# Design review: a minibinder against a DUF3140 domain-containing protein

The starting design is a 90-residue minibinder that lays its second and third helices against a helical surface of the target, a DUF3140 domain-containing protein from Micromonosporaceae. All structures and binding effects here are computed, not measured.

Target sequence: MARTTTEVDVLWQEFHTMVNMTSAQLRDWLAANPTVRGQEAPGVAREEPEGDLESMGWRVVSILGKRKTDLTTDDKQLMELVIGILQDRLANRPQAGQPADDDWRREVMLLGHDPLRAS

Starting design: MSRRERRARVRELKRIMRQLRREARRELRRLRRHGDEELIDEILHLIEMAYRVERLLGKYGPDDPGLKKMKKMIENLRRDFERLKRRIRR

Folding the sequences together gives this model.
């Protein structure tokens, strides 16, 4: 079923509430904070879950530069996914000062949510 | 608009969404007994949208421009529900 105008409006508002960085802010942050991959250490292969989030983050940069009327079906699907991930991460924030909190902060920043901005 | 005024408007809008959901659930119960699948799907969609709007208002309340957008969405949902009610009552 095609999405209604009301549904797209809700999705758009949800997205821009959860993603509180501008397109330029997220682009600059992603460029300055790449996921470390392909280390020259031989024989070590790691799955990089942050790499999946990083690629999603670059797609968020693209979406943030669009008008609501220009959103593709793929854009809307990504927006739903990003909103869901951020809702989950924000509901499950680690204690401040723990190493997991640093990982958590990076993960939400990759998707355009800066936890230091007023919520 | 002051912080107090914004909170009061948010509370009112949340109340409107809760009321809309309650009314929609009553209509859903009636429709399930009579099996109109199209109307059932429309009611379920409206309930979902109202829930998502209420969550937005409660968790990440909009700034003043965003509150205007939220208010417009709420009025559209209310209008959609009124049209749906008329179809159900025929």
């Amino acid at each position: 079923m095609a999405r209604t105008t009301t549904e797209v409006d809700v999705l758009w508002q949800e997205f821009h509430t959860m993603v509180n960085m501008t397109s330029a802010q997220l682009r600059d942050w992603l460029a300055a904070n790449p996921t470390v991959r392909g280390q020259e250490a031989p024989g070590v292969a790691r799955e990089e879950p942050e790499g999946d989030l990083e690629s999603m983050g670059w797609r968020v940069v693209s979406i943030l530069g669009k008008r609501k009327t220009d959103l593709t079906t793929d854009d809307k699907q990504l927006m739903e996914l990003v909103i869901g991930i951020l809702q989950d991460r924000l509901a499950n924030r680690p204690q401040a000062g723990q190493p997991a909190d640093d990982d958590w902060r990076r993960e939400v920043m990759l998707l355009g949510h800066d936890p230091l901005r007023a919520s | 608009m002051s912080r107090r005024e914004r909170r009061a408007r948010v509370r009112e809008l949340k109340r409107i969404m809760r009321q809309l959901r309650r009314e929609a659930r009553r209509e859903l119960r009636r429709l399930r007994r009579h099996g109109d699948e199209e109307l059932i799907d429309e009611i379920l969609h409206l309930i979902e949208m109202a829930y998502r709007v209420e969550r937005l208002l409660g968790k990440y309340g909009p700034d003043d421009p965003g509150l205007k957008k939220m208010k417009k969405m709420i009025e559209n949902l209310r209008r959609d529900f009124e049209r749906l009610k008329r179809r159900i009552r025929r």

Along binder helix 2, His45, Met49, Arg52 and Leu56 follow the target from Glu7 to Thr17, and Tyr60 in the next loop rests on target Thr17 and Met18. Helix 3 runs back alongside, with Met70, Met73 and Leu77 covering the target from Gln13 to Thr6.

## Tryptophan in place of Val53

According to the prediction, tryptophan in place of Val53 makes binding far worse than in the starting design. The valine, on helix 2, only grazes target Val10, yet the variant cannot be placed reliably on the target. The indole ring probably needs more room than this position offers.

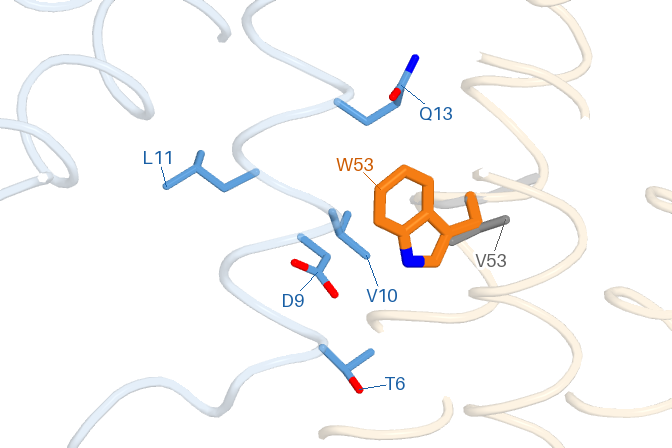
Tryptophan (orange) in place of Val53 (gray), overlaid on the earlier pose, with target Thr6, Asp9, Val10, Leu11 and Gln13 in blue. Dashes in these pictures mark polar contacts in a single prediction; only those that persist from model to model count as bonds in the text.

## Threonine in place of Val53

Threonine in place of Val53 decreases the binder's predicted affinity. It is about the size of valine, but this design also lacks a dependable bound arrangement. A hydroxyl may be costly to bury beside target Val10, which suggests that polarity matters here as well as size.

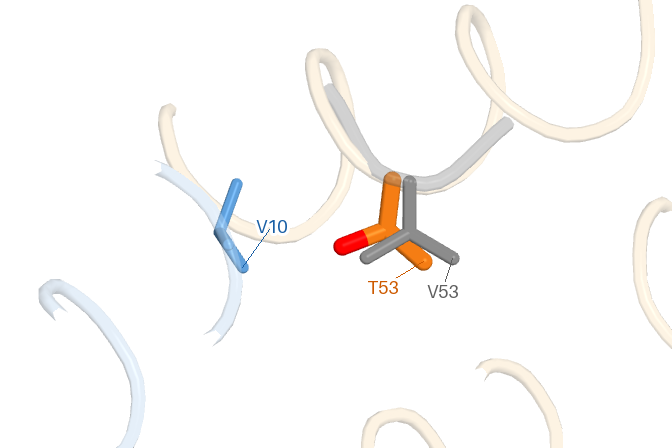
Threonine in place of Val53, with target Val10.

## Tyrosine in place of Arg52

With tyrosine in place of Arg52, computed binding is far weaker than in the starting design. The arginine, on helix 2, lies against target Val10 and Glu14 and forms salt bridges with Glu14 and Glu80. Neutral tyrosine cannot pair with those charges, which may be why no convincing complex emerges.

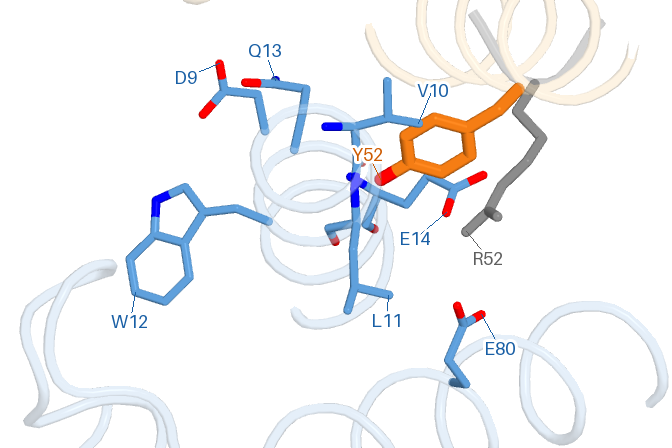
Tyrosine in place of Arg52, overlaid on the earlier pose, with target residues including Val10, Glu14 and Glu80.

## Glutamine in place of Arg52

Glutamine in place of Arg52 is predicted to be strongly affinity-reducing. The binder's placement is again uncertain. Glutamine is polar and flexible, but shorter than arginine and uncharged, so the two target glutamates appear to call for a positive charge with enough reach.

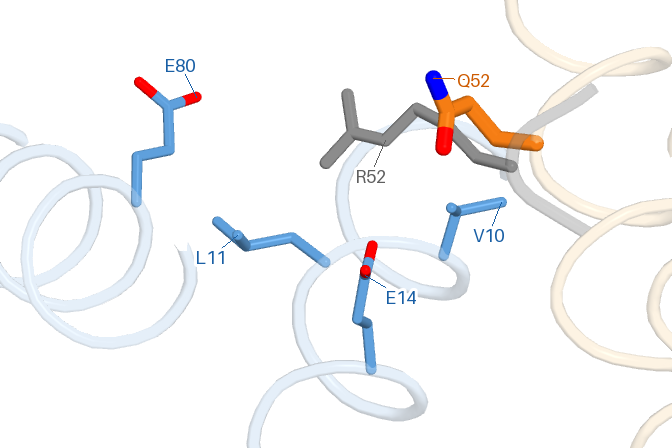
Glutamine in place of Arg52, with target Val10, Leu11, Glu14 and Glu80.

## Proline in place of Leu56

The design with proline in place of Leu56 is predicted to bind far worse than the start. Leucine covers target Gln13, Glu14 and Thr17, whereas the variant has no well-defined fit. Proline likely both removes that packing and distorts helix 2, since it lacks a backbone hydrogen-bond donor.

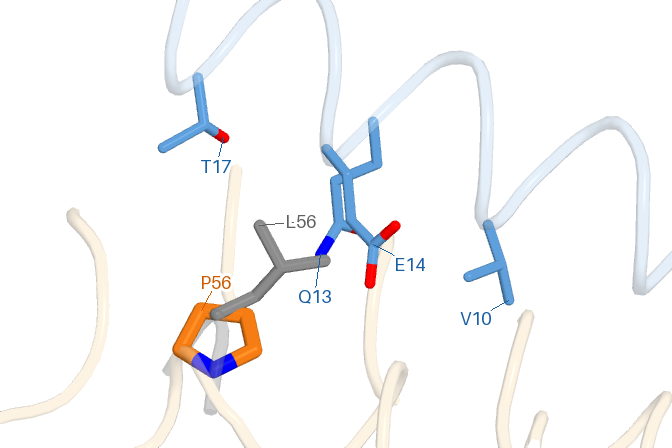
Proline in place of Leu56, with target Val10, Gln13, Glu14 and Thr17.

## Valine in place of Met70

Valine in place of Met70 leaves modelled affinity about the same. The shorter side chain on helix 3 loses methionine's contact with target Gln13. Elsewhere, binder Tyr60 gains hydrogen bonds to target Gln13 and Thr17, while binder Leu56 loses its packing against Thr17. These shifts may offset one another, and the mutation is not kept.

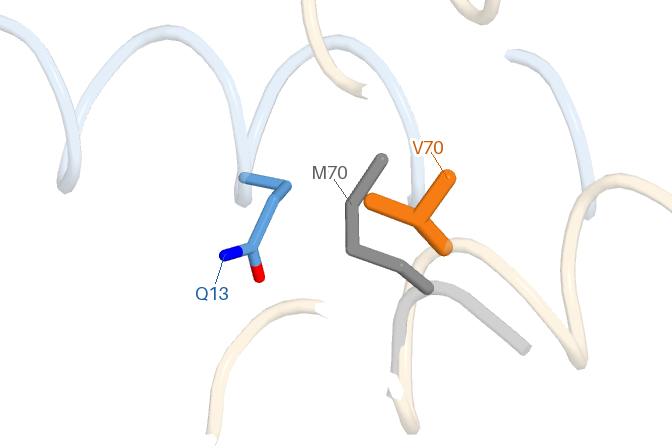
Valine in place of Met70, with target Gln13.

## Serine in place of Lys69

With serine in place of Lys69, predicted binding is roughly equivalent to the start. Lysine on helix 3 only brushes target Gln13, and serine forms a hydrogen bond to it. Such a bond may gain little if it merely replaces one to water. The starting design remains the best design so far.

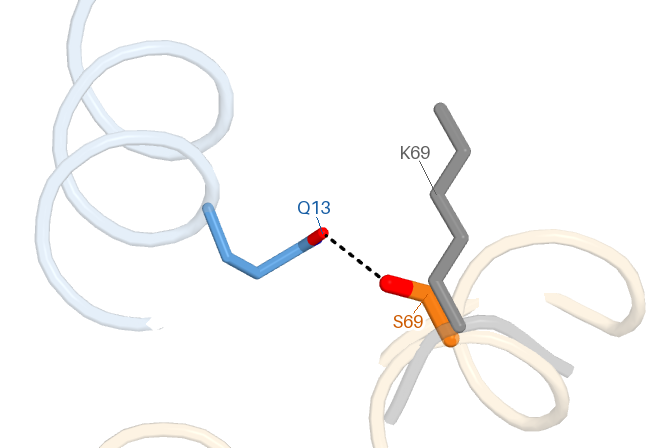
Serine in place of Lys69, with target Gln13.

## Alanine in place of Leu77

Alanine in place of Leu77 is computed to be sharply affinity-reducing. Leucine on helix 3 sits against target Thr6, and with alanine there is no trustworthy model of the complex. A lone methyl group probably leaves a gap, either against the target or between the binder's helices.

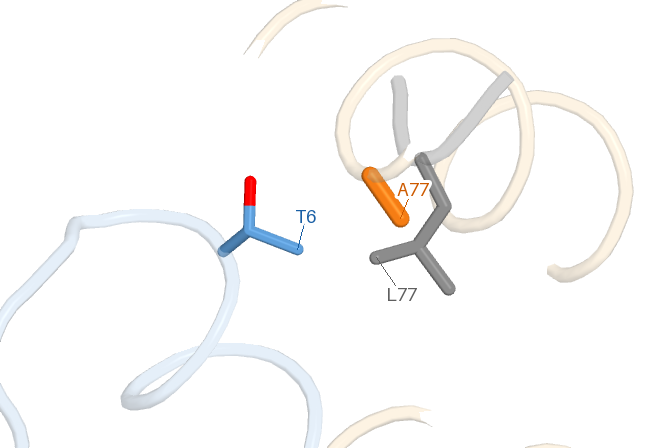
Alanine in place of Leu77, with target Thr6.

## Phenylalanine in place of Met73

In the prediction, the design with phenylalanine in place of Met73 binds far worse than the start. Methionine reaches from helix 3 across target Asp9, Val10 and Gln13, but the variant does not dock convincingly. A rigid ring may be unable to follow the surface as a flexible chain does.

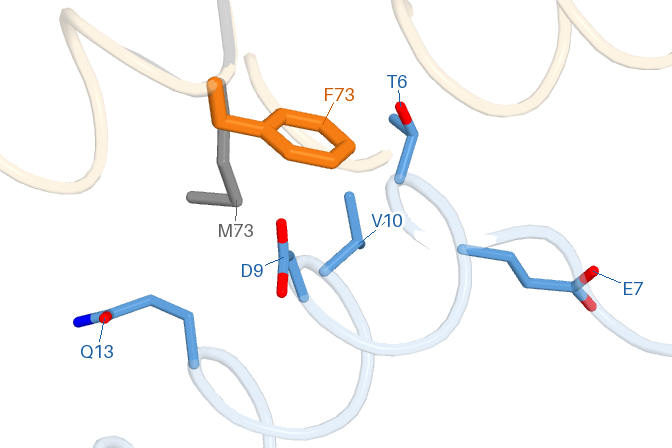
Phenylalanine in place of Met73, overlaid on the earlier pose, with target residues including Asp9, Val10 and Gln13.

## Arginine in place of Gly66

Arginine in place of Gly66 increases the binder's predicted affinity. Glycine, early in helix 3, has no lasting contact with the target, while arginine lightly touches its Gln13, His16 and Thr17. Binder Lys59 now meets target Met18, and binder Tyr60 hydrogen-bonds to Gln13 and Thr17.

The same tyrosine bonds appear without benefit when valine replaces Met70, so they are unlikely to explain the gain alone. Replacing glycine may also steady the helix and its neighboring loop. This becomes the best design so far, and Arg66 is carried forward.

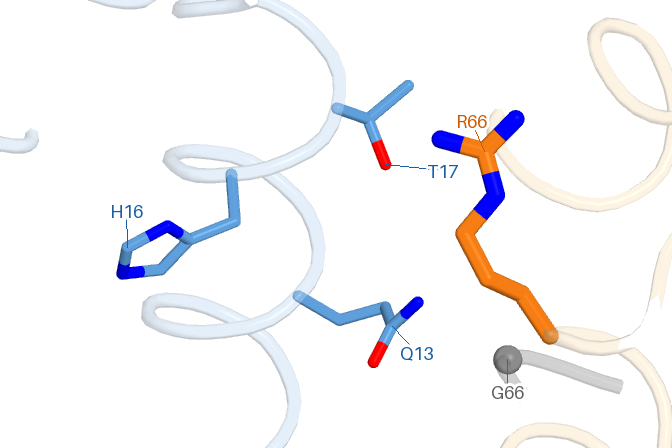
Arginine in place of Gly66, with target Gln13, His16 and Thr17.

## Phenylalanine in place of Val53

With phenylalanine in place of Val53, modelled binding is far weaker than in the best design so far. Where valine just reaches target Val10, the ring leaves the binder without a reliable position. As with tryptophan, crowding is the likely cause.

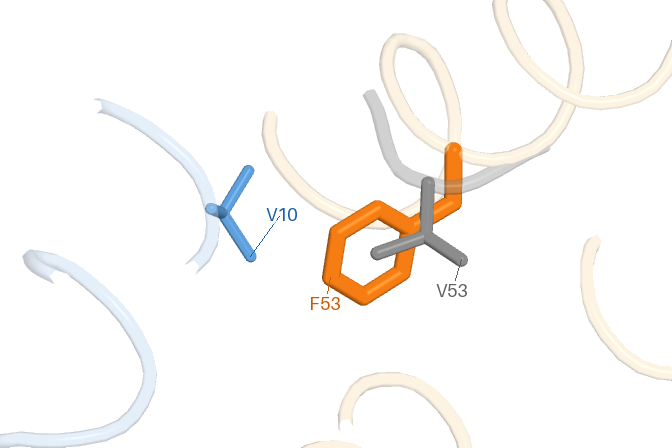
Phenylalanine in place of Val53, with target Val10.

## Arginine in place of Met73

Arginine in place of Met73 is expected to reduce affinity greatly. Although target Asp9 offers an opposite charge nearby, no clear binding mode replaces methionine's packing against Asp9, Val10 and Gln13. Together with the phenylalanine result, this suggests a need for a slim, nonpolar side chain.

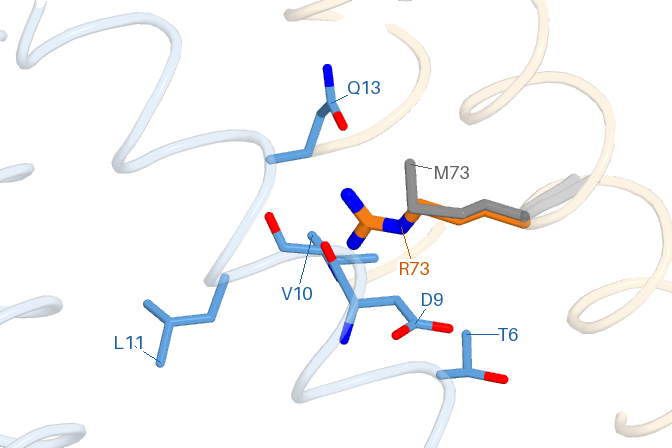
Arginine in place of Met73, overlaid on the earlier pose, with target residues including Asp9, Val10 and Gln13.

## Tyrosine in place of Leu77

The design with tyrosine in place of Leu77 is predicted to bind worse than the best design so far. Leucine's packing against target Thr6 dwindles to a glancing contact, and distant binder Lys59 loses target Met18. The larger, flatter side chain may shift how the whole binder sits.

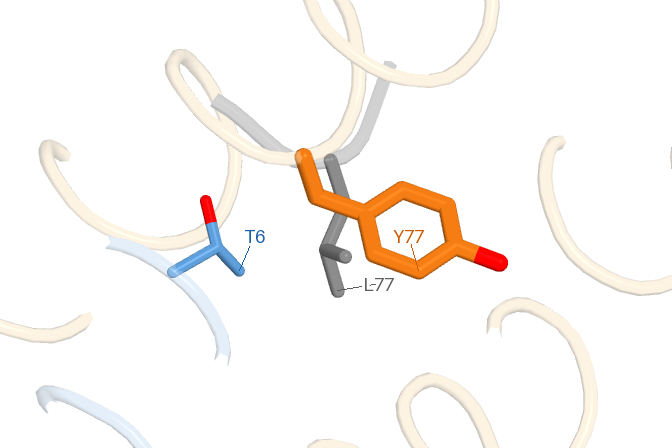
Tyrosine in place of Leu77, with target Thr6.

## Isoleucine in place of Tyr60

Isoleucine in place of Tyr60 decreases computed affinity. The loop tyrosine hydrogen-bonds to target Gln13 and Thr17 and leans on Thr17, whereas isoleucine has no hydroxyl and scarcely reaches that threonine. Binder Arg66 picks up a hydrogen bond to Thr17, apparently too little to compensate.

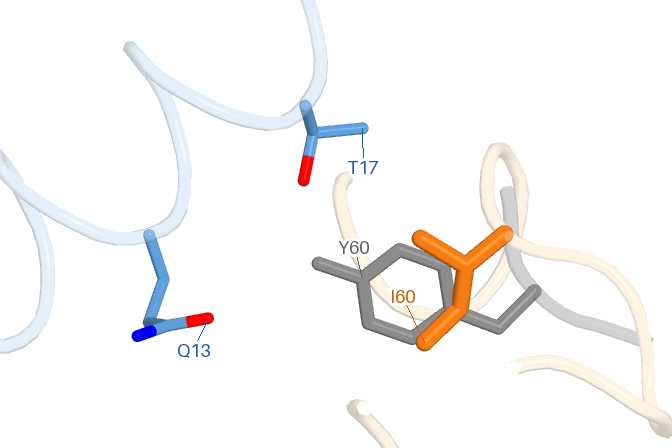
Isoleucine in place of Tyr60, with target Gln13 and Thr17.

## Isoleucine in place of His45

With isoleucine in place of His45, predicted binding is stronger than in the best design so far. Both side chains lie against target Glu7 from helix 2, so the contacts do not explain the gain. Isoleucine may better suit the glutamate's nonpolar stem. Ile45 joins Arg66 in the new best design so far.

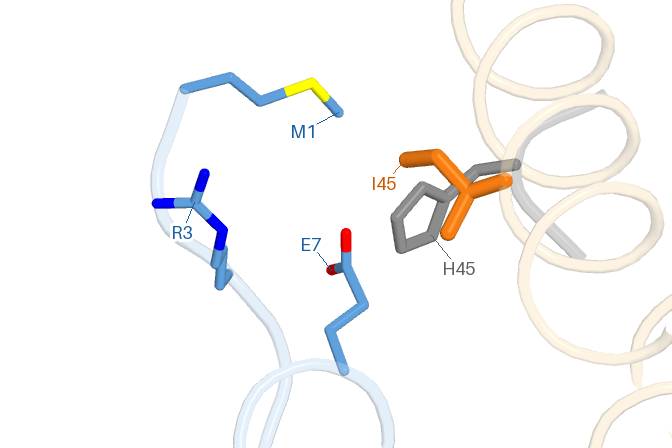
Isoleucine in place of His45, with target Met1, Arg3 and Glu7.

## Leucine in place of Tyr60

Leucine in place of Tyr60 is predicted to be strongly affinity-reducing. The hydrogen bonds to target Gln13 and Thr17 disappear, and leucine keeps no consistent target contact. Binder Met70 also loses Gln13, although binder Arg66 bonds to Thr17 and binder Met73 gains packing against target Asp9. As with isoleucine, a nonpolar side chain seems unable to replace tyrosine's reach and hydroxyl, and Tyr60 stays.

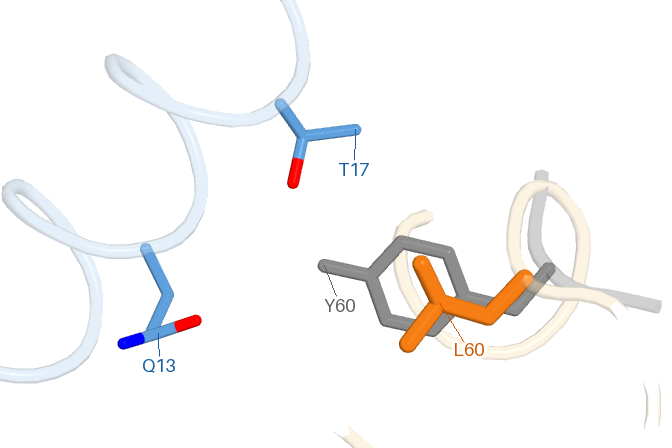
Leucine in place of Tyr60, with target Gln13 and Thr17.

## The final design and what the target wants

The best design overall carries isoleucine in place of His45 and arginine in place of Gly66. It is predicted to bind far better than the start, and its interface is modelled with confidence.

Final design: MSRRERRARVRELKRIMRQLRREARRELRRLRRHGDEELIDEILILIEMAYRVERLLGKYGPDDPRLKKMKKMIENLRRDFERLKRRIRR

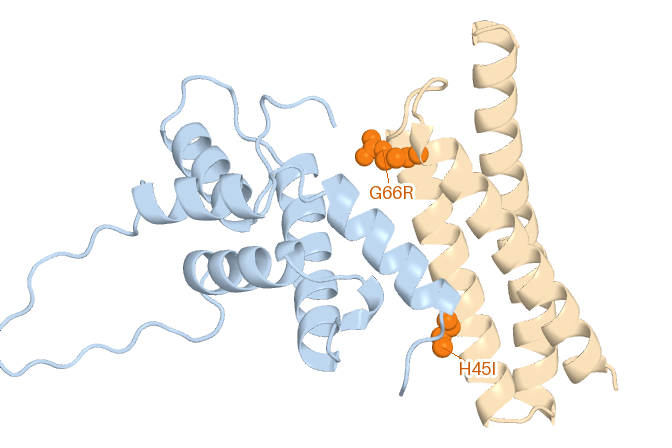
The final complex, with the target pale blue, the binder pale orange, and binder Ile45 and Arg66 as orange spheres.

The predictions favor a nonpolar strip of binder Ile45, Met49, Leu56, Met73 and Leu77 along the target helix from Thr6 to Thr17. They also favor two polar anchors: a long, positive side chain at binder position 52 for target Glu14 and Glu80, and tyrosine at 60 for target Gln13 and Thr17. Arginine is preferred to glycine at 66, despite making no firm contact in the final complex. Binder Arg55 and Asp80 hydrogen-bond to target Gln87 and Thr6 respectively, but like Met49 they are untested. Binder positions 69 and 70 each tolerate the one mutation tried.

Within the binder, the predictions favor keeping position 53 small and nonpolar, 73 flexible and nonpolar, and 77 leucine-sized. They argue against aromatic rings at those three sites, proline at 56, loss of the charge at 52, and aliphatic replacements for Tyr60.